# Design review: a minibinder against a CdiI immunity protein domain

A helical glycine gave this site its character: with no side chain to cover it, its backbone lay open to the binder, close to several tyrosines. The target was a CdiI immunity protein domain-containing protein from an Acidobacteriota bacterium, and the binder was a 64-residue minibinder. All structures and binding outcomes were computed, and none was measured.

Target sequence: MNDYRFKFAELYQFFGGYFYQGWAADYRWEGVNPNFAAVVRHFKAVNPPIMVSRVRNQLEDLLALELGEEELTAALNKLGNNYRPLAEQSTNRRWLEQILEILGESPTSSRVLRELQ

Starting binder: SPELPRSILKIILKALLKQNGEEFEFDEDDDMVDISKMTSKDRELYRKALRIYYEGDGIYEILN

Backbone model:
């Protein structure tokens, strides 16, 4: 049986830890309005780089499956996600791409350097 | 995957829950922690357990 939790264990940990049911109410512990980008930046700031890197890699792998939106919603639900991009007039694919972009942010042009390699 | 077995993450989390007076029912047959039943406090401790697990530092202190 394909179990998304085992194939994408780092994503399960990420979504389950940060985008669980009630995440927006609990996010007030950061002292700001609920904002998925702020949560992702917090995740990046407080966790070891290896953890961030593994989440990023698995997110790339998930996106590479090229699932349709319904399949992607189902996969994300199995991975513990409770963020709903449609409420922001977006899609799960666009949302995941935005997360991936945030995880790759740098004061230097690290995205460019990775692409040149 | 990280160098440490997934069972180590579960052990770290169990230690943190105990130290913080939290009870959580684990499925002892599953190496993956079932996050669906976690309270807000459990999730805070889960995030801390993950940091310890991936950092690799502080495991000895948390288990002793």
């Amino acid at each position: 049986m394909n179990d998304y939790r085992f194939k994408f264990a780092e994503l399960y940990q990420f979504f389950g830890g940060y985008f669980y049911q009630g995440w927006a109410a609990d996010y007030r512990w950061e002292g700001v309005n609920p904002n998925f980008a702020a949560v992702v930046r917090h995740f990046k700031a407080v966790n070891p780089p290896i953890m961030v890197s593994r989440v990023r890699n698995q997110l790339e792998d998930l996106l590479a499956l090229e699932l349709g939106e319904e399949e992607l919603t189902a996969a994300l639900n199995k991975l513990g996600n409770n963020y709903r991009p449609l409420a922001e007039q977006s899609t799960n694919r666009r949302w995941l791409e935005q997360i991936l972009e945030i995880l790759g942010e740098s004061p230097t042009s690290s995205r460019v350097l990775r692409e040149l390699q | 995957s990280p160098e440490l077995p997934r069972s180590i993450l579960k052990i770290i989390l169990k230690a943190l829950l105990k130290q913080n007076g939290e009870e959580f029912e684990f499925d002892e047959d599953d190496d993956m922690v079932d996050i669906s039943k976690m309270t807000s406090k459990d999730r805070e401790l889960y995030r801390k357990a993950l940091r310890i697990y991936y950092e690799g530092d502080g495991i000895y202190e948390i288990l002793n």

That glycine was target Gly17. In the starting model, the binder's second helix ran across it toward target Pro48 and Met51. The preceding binder loop lay against target Tyr12, while the first helix reached target Glu10 and Gln13. Each mutant was made from the working design, the best one up to that point, and compared with it.

## The glycine and its tyrosines

With binder arginine 47 changed to lysine, the predicted result was an improvement in binding. The arginine had hydrogen-bonded to the backbone of target Gly17 and rested against Gly17 and Tyr18. Lysine preserved all of this and added a hydrogen bond to target Tyr27, so its compact amine may have fitted better than the broad guanidinium group.

Nearby contacts also changed: binder Arg51 gained a hydrogen bond to the backbone of target Val46, while binder Ser40 and Arg43 lost theirs to target Asp26 and Gly16, respectively. Lys47 was carried forward.

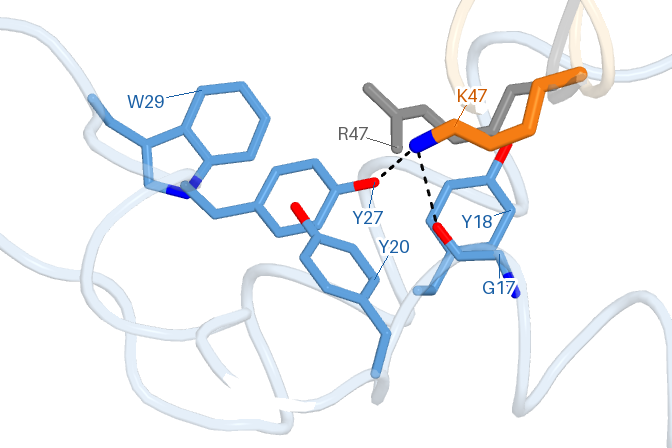
Arginine 47 to lysine near target Gly17, Tyr18 and Tyr27, with the old side chain gray, the new one orange and target residues blue. In every panel, a dashed line is a polar contact in that particular model; the discussion ignores those that don't recur across predictions.

## Loops outside the contact surface

Set against the working design, the glycine 58 to glutamate mutant was inferior in modelled binding. Neither residue made steady contact with the target. Nearby binder Tyr54 lost its hydrogen bond to target Gln13 and its packing against Glu10, and met Ile50 instead. Glycine's backbone freedom may have helped the end of the helix settle, although the evidence was indirect.

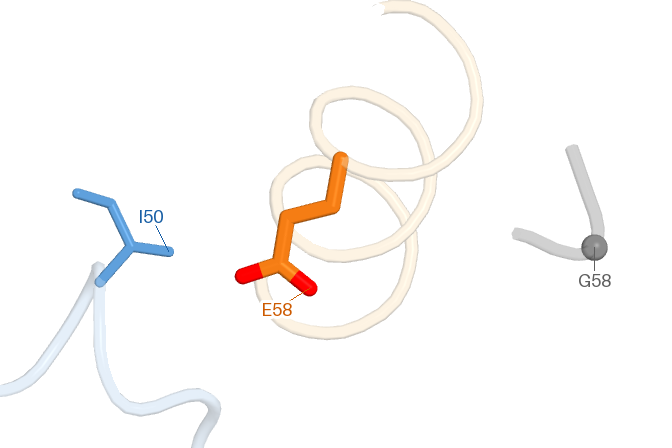
Glycine 58 to glutamate near target Ile50, with the old binder laid onto the new pose.

Carrying glycine 21 to asparagine, the binder was predicted to bind much like the working design. This loop position had no lasting target contact before or after, and the interface was undisturbed. The mutation was not kept.

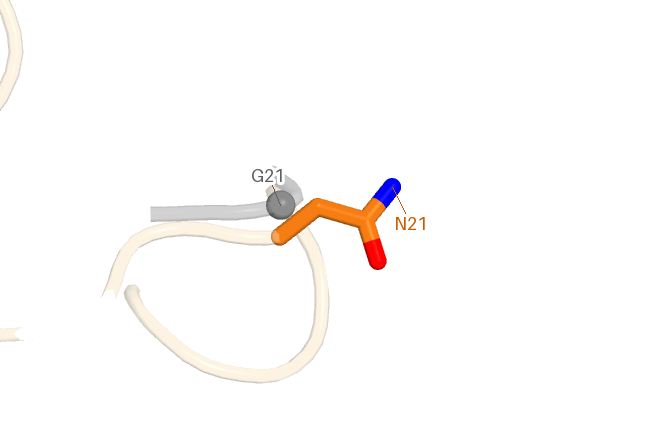
Glycine 21 to asparagine, with no target residue close enough to be drawn.

## The helix over target Gln13 and Met51

For tyrosine 54 to arginine, the computed verdict was a severely impaired binder. The tyrosine had hydrogen-bonded to target Glu10 and Gln13 and lain against Glu10, Met51 and Arg54. The new arginine formed a salt bridge with Glu10, but also brought its positive charge close to the target's own Arg54. The pose shifted and binder Pro2 lost its contacts, suggesting that repulsion outweighed the new ion pair.

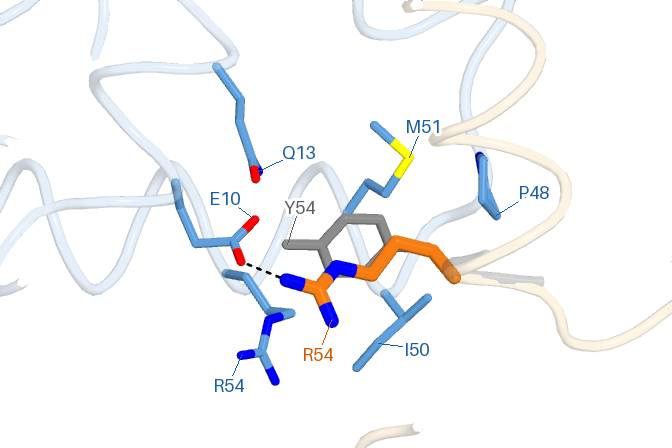
Tyrosine 54 to arginine among target Glu10, Gln13, Met51 and Arg54.

The binder with leucine 50 to asparagine was a weaker predicted hit than the working design. Asparagine still touched target Gln13 and Met51, as leucine had, but binder Arg6 lost its hydrogen bond to Gln13. A polar amide was probably a poorer partner than leucine for the nonpolar methionine.

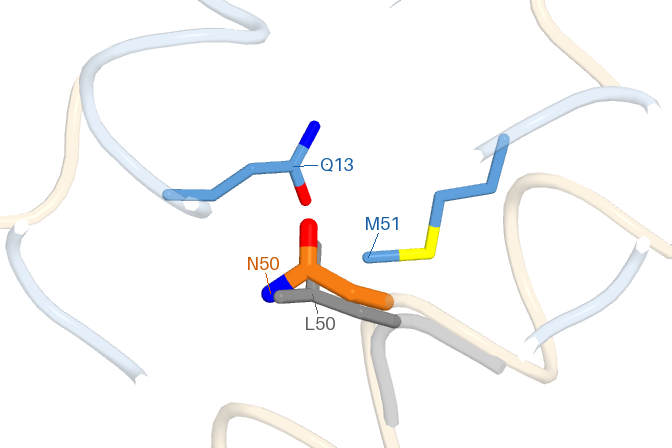
Leucine 50 to asparagine beside target Gln13 and Met51.

## The loop at target Tyr12 and the first helix

When aspartate 34 to leucine was introduced, the modelled complex was far weaker. The aspartate had only grazed target Tyr12, yet the mutant could not be placed reliably on the target. So faint a contact did not explain the loss. Aspartate often stabilizes turns, and it may have shaped this binder loop.

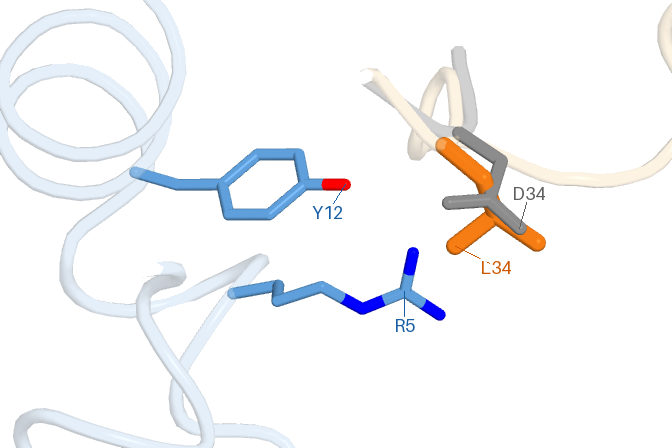
Aspartate 34 to leucine near target Arg5 and Tyr12, with the mutant laid onto the earlier design's pose.

Changing arginine 6 to asparagine resulted in a large predicted loss of binding. From the binder's first helix, arginine had made a salt bridge with target Glu10 and a hydrogen bond to Gln13. The short, neutral asparagine held neither, and binder Pro2 and Asp30 also lost their contacts. Reach and positive charge both plausibly mattered here.

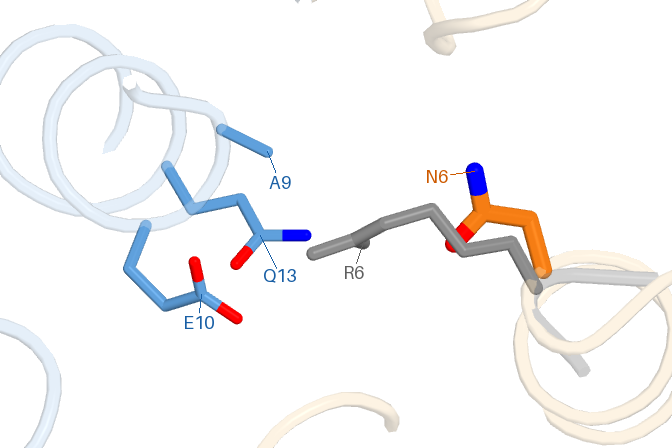
Arginine 6 to asparagine beside target Ala9, Glu10 and Gln13.

## Packing around target Met51

The tyrosine 54 to isoleucine mutant was about level with the working design in computed binding. Isoleucine gave up the hydrogen bonds to target Glu10 and Gln13 but stayed against Met51 and Arg54, while binder Tyr46 picked up a hydrogen bond to Gln13. Uncharged packing seemed sufficient at this position, perhaps helped by that compensation. The working design retained tyrosine.

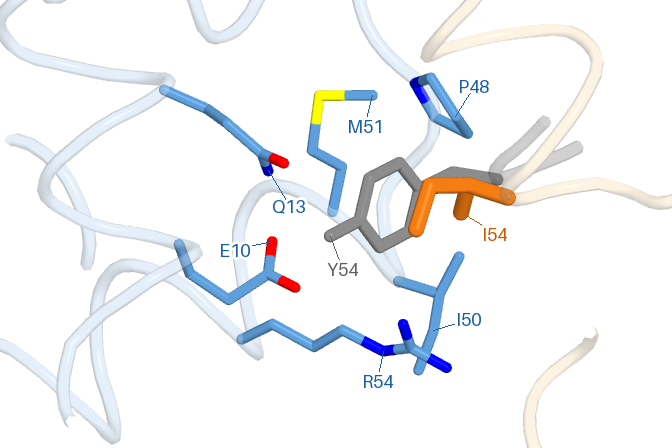
Tyrosine 54 to isoleucine among target Glu10, Gln13, Met51 and Arg54.

Carrying leucine 50 to aspartate, the binder was expected to bind far worse than the working design. Where leucine had covered target Gln13 and Met51, the mutant yielded no dependable arrangement. Burying a carboxylate generally costs more than burying an amide, which could explain why aspartate fared worse than asparagine.

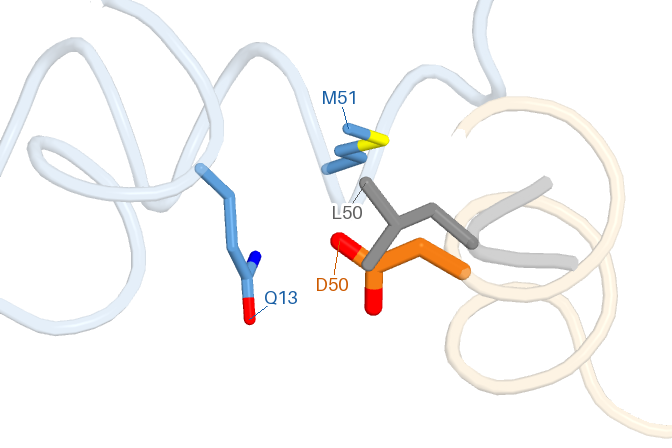
Leucine 50 to aspartate near target Gln13 and Met51, with the mutant laid onto the earlier design's pose.

The predicted verdict on leucine 50 to isoleucine was a greatly impaired binder. Contact with target Gln13 and Met51 persisted, although binder Tyr54 lost its hydrogen bond to Gln13 and binder Pro2 left target Ile50. These changes hardly accounted for so large a drop. Isoleucine is similarly hydrophobic but branches closer to the backbone, so the position appeared to depend on leucine's shape as well.

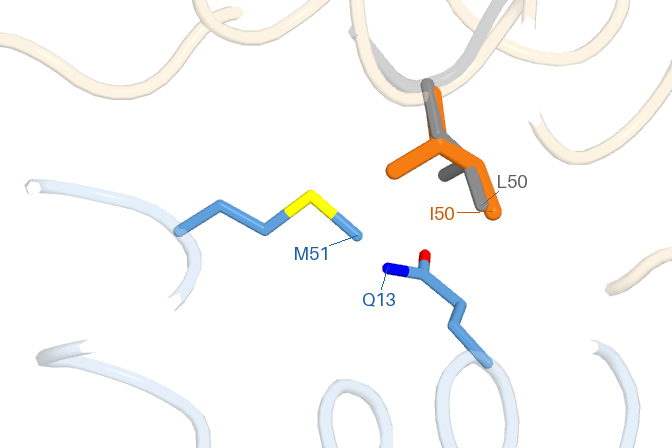
Leucine 50 to isoleucine beside target Gln13 and Met51.

## The edge from target Pro48 to Arg54

With proline 2 changed to glycine, the binder was a weaker modelled hit than the working design. The proline ring had leaned on target Ile50 and Arg54, whereas glycine made no stable contact. A new salt bridge from binder Glu3 to target Arg54 apparently did not make up for the lost packing or the more flexible terminus.

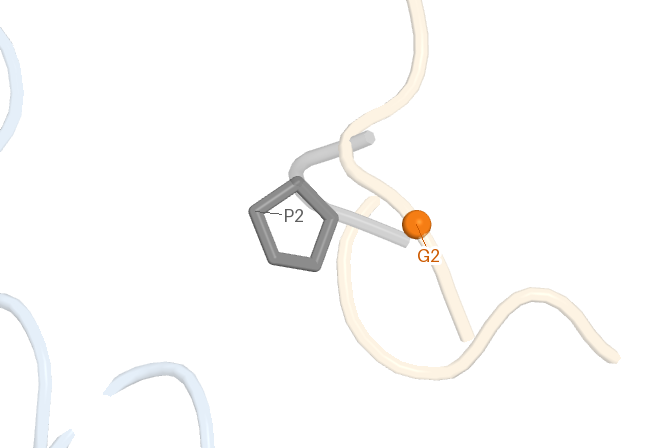
Proline 2 to glycine, with the old binder laid onto the new pose and no target residue close enough to be drawn.

When glutamate 55 to serine was introduced, the predicted complex was tighter. Both residues sat against target Pro48 and nothing changed elsewhere, so the contacts did not explain the gain. A small, neutral side chain may have been easier to accommodate beside the proline ring than a carboxylate. Ser55 joined Lys47 in the working design.

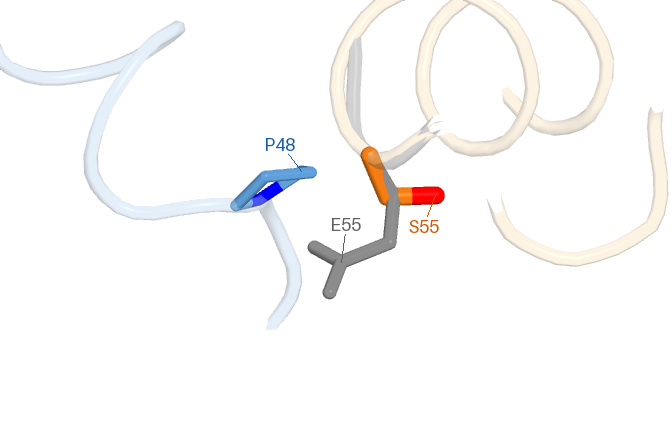
Glutamate 55 to serine beside target Pro48.

## The loop along target Tyr12

Taking on valine 33 to isoleucine brought the binder a predicted loss of binding. Either side chain only brushed target Tyr12. Elsewhere in the loop, binder Asp31 met target Phe6 and binder Asp30 lost its salt bridge with target Arg5. The extra bulk may have nudged the loop, but no clear cause emerged.

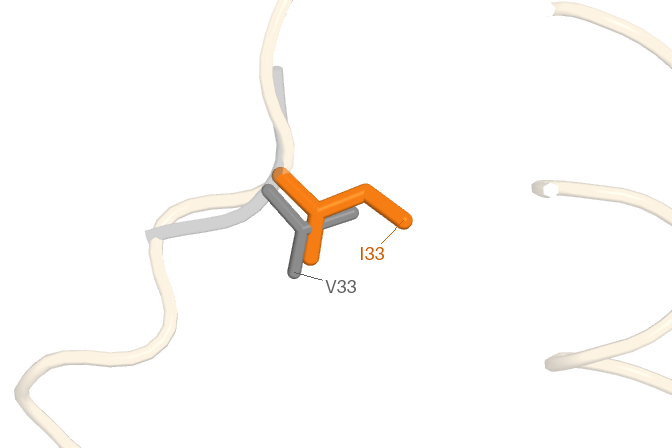
Valine 33 to isoleucine, with no target residue close enough to be drawn.

Compared with the working design, the serine 36 to leucine mutant showed inferior computed binding. Serine had scarcely reached target Tyr12, whereas leucine pressed against both Tyr12 and Gly80. However, binder Asp30 lost its salt bridge and binder Tyr54 its hydrogen bond to target Gln13. The added packing may have come at the expense of the overall fit.

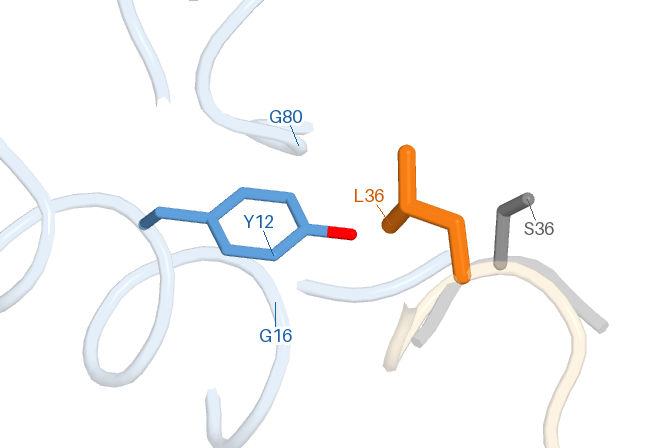
Serine 36 to leucine near target Tyr12, Gly16 and Gly80.

## The surface around target Gly16 and Gly17

Carrying lysine 47 to serine, the binder was predicted to bind far worse than the working design. Lysine had hydrogen-bonded to target Tyr27 and the Gly17 backbone while lying along Tyr18. With serine, no trustworthy pose emerged, presumably because so short a side chain could not span the gap to those partners.

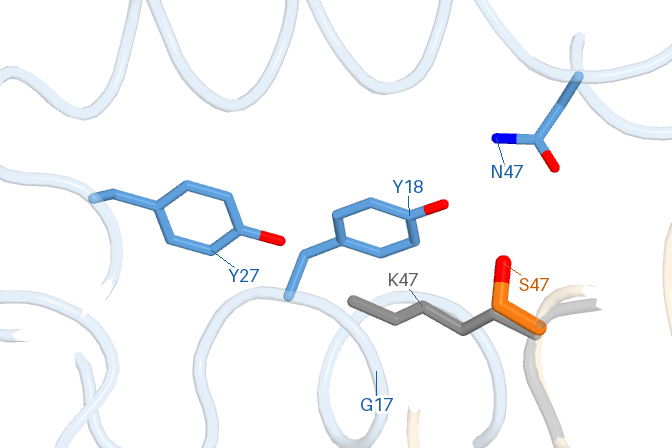
Lysine 47 to serine near target Gly17, Tyr18 and Tyr27, with the mutant laid onto the earlier design's pose.

For isoleucine 35 to histidine, the modelled verdict was an impaired binder. Isoleucine had nestled against target Tyr12 and Gly16, with its own backbone hydrogen-bonded to Tyr12. Histidine kept both neighbors, but the hydrogen bond now went to the backbone of Tyr12, and other loop contacts rearranged. A flat, polar ring probably suited this spot less well than an aliphatic side chain.

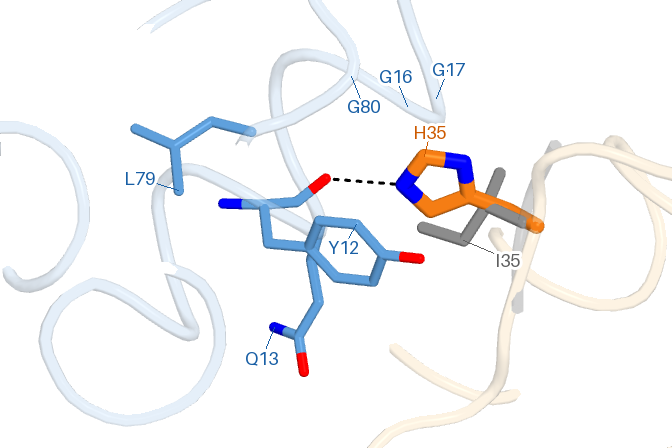
Isoleucine 35 to histidine among target Tyr12, Gln13, Gly16 and Gly17.

The binder with arginine 43 to glutamine was a far weaker predicted hit than the working design. Arginine had lain against target Gly17 and Tyr20, and the mutant had no convincing placement. Although it made no salt bridge, arginine may have offered the aromatic ring a broad, positively charged surface that glutamine lacked.

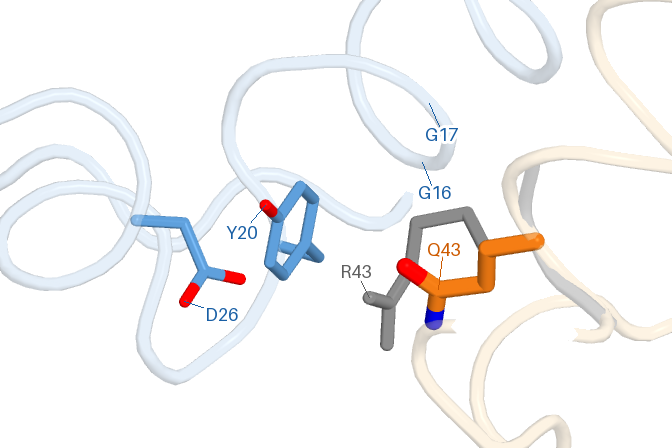
Arginine 43 to glutamine near target Gly17, Tyr20 and Asp26, with the mutant laid onto the earlier design's pose.

## Polar contacts at target Arg5 and Tyr27

When aspartate 30 to serine was introduced, the computed strength of the complex was little different. The salt bridge with target Arg5 vanished, and serine formed nothing steady in its place. That ion pair therefore seemed to contribute little, making its loss an unlikely explanation for the results at binder positions 33, 35 and 36. The mutation was not adopted.

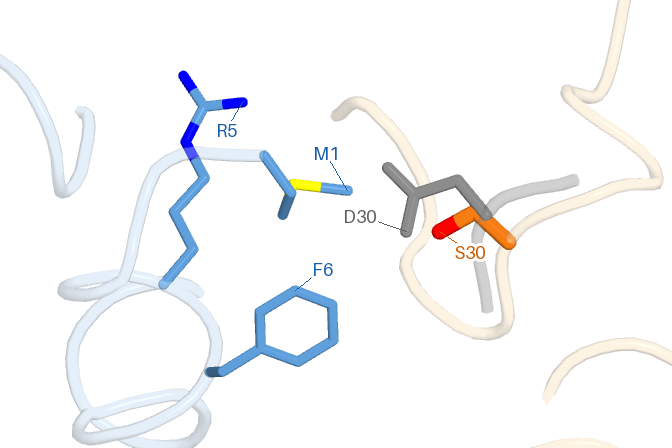
Aspartate 30 to serine near target Met1, Arg5 and Phe6.

With lysine 47 changed to isoleucine, the expected result was a large loss of binding. Isoleucine remained against target Gly17 and Tyr18, but its side chain could not hydrogen-bond to Tyr27 or the Gly17 backbone. Binder Arg51 also lost a hydrogen bond to target Tyr18. Taken with arginine and serine, this suggested that the position needed both length and a hydrogen-bond donor at the tip.

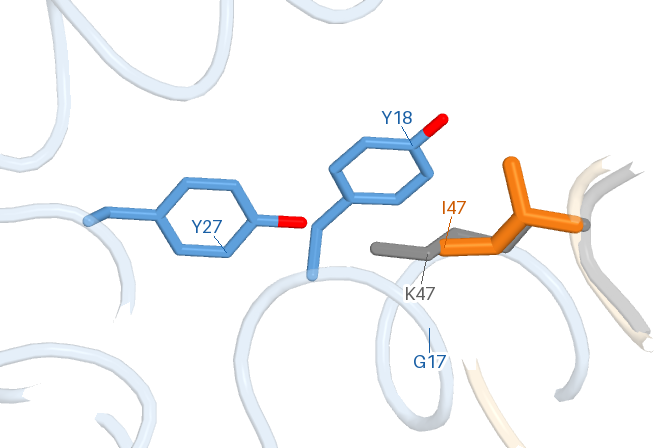
Lysine 47 to isoleucine beside target Gly17, Tyr18 and Tyr27.

## The whole interface

The best design combined arginine 47 to lysine with glutamate 55 to serine, and its predicted binding was far better than that of the starting binder.

Final binder: SPELPRSILKIILKALLKQNGEEFEFDEDDDMVDISKMTSKDRELYKKALRIYYSGDGIYEILN

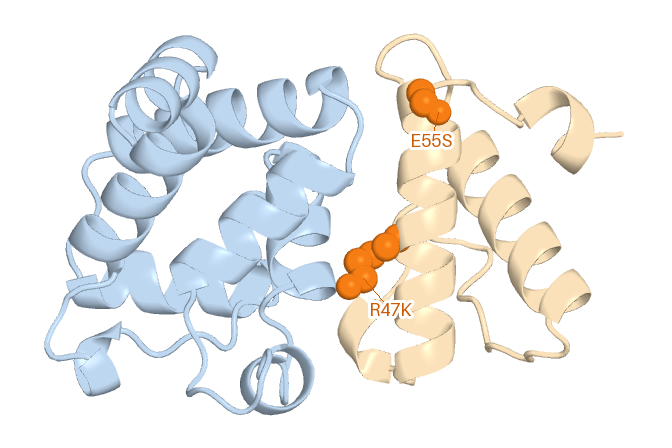
The final complex, with the target pale blue, the binder pale orange and the side chains changed from the start as orange spheres.

The predictions favored an interface carried by binder positions 43, 47 and 50 on the second helix, together with position 6 on the first. Around target Gly17 and its tyrosines, they preferred long, positively charged side chains: arginine at 43, and lysine ahead of arginine at 47. Over target Gln13 and Met51 they favored leucine at 50, where even isoleucine was costly, and facing target Glu10 they favored arginine at 6.

Among the supporting binder positions, the models preferred proline at 2, an aliphatic side chain at 35 and small, neutral serine at 55. Position 54 accepted either tyrosine or isoleucine, and the salt bridge from position 30 appeared dispensable.

The predictions argued against shortening the basic side chains at binder positions 6 and 43, removing the amine at 47, placing polar groups at 50, or putting a positive charge at 54 beside the target's Arg54. They also favored leaving binder Val33, Asp34, Ser36 and Gly58 in place, since the replacement tried at each lowered modelled binding even though these loop residues had little or no contact with the target.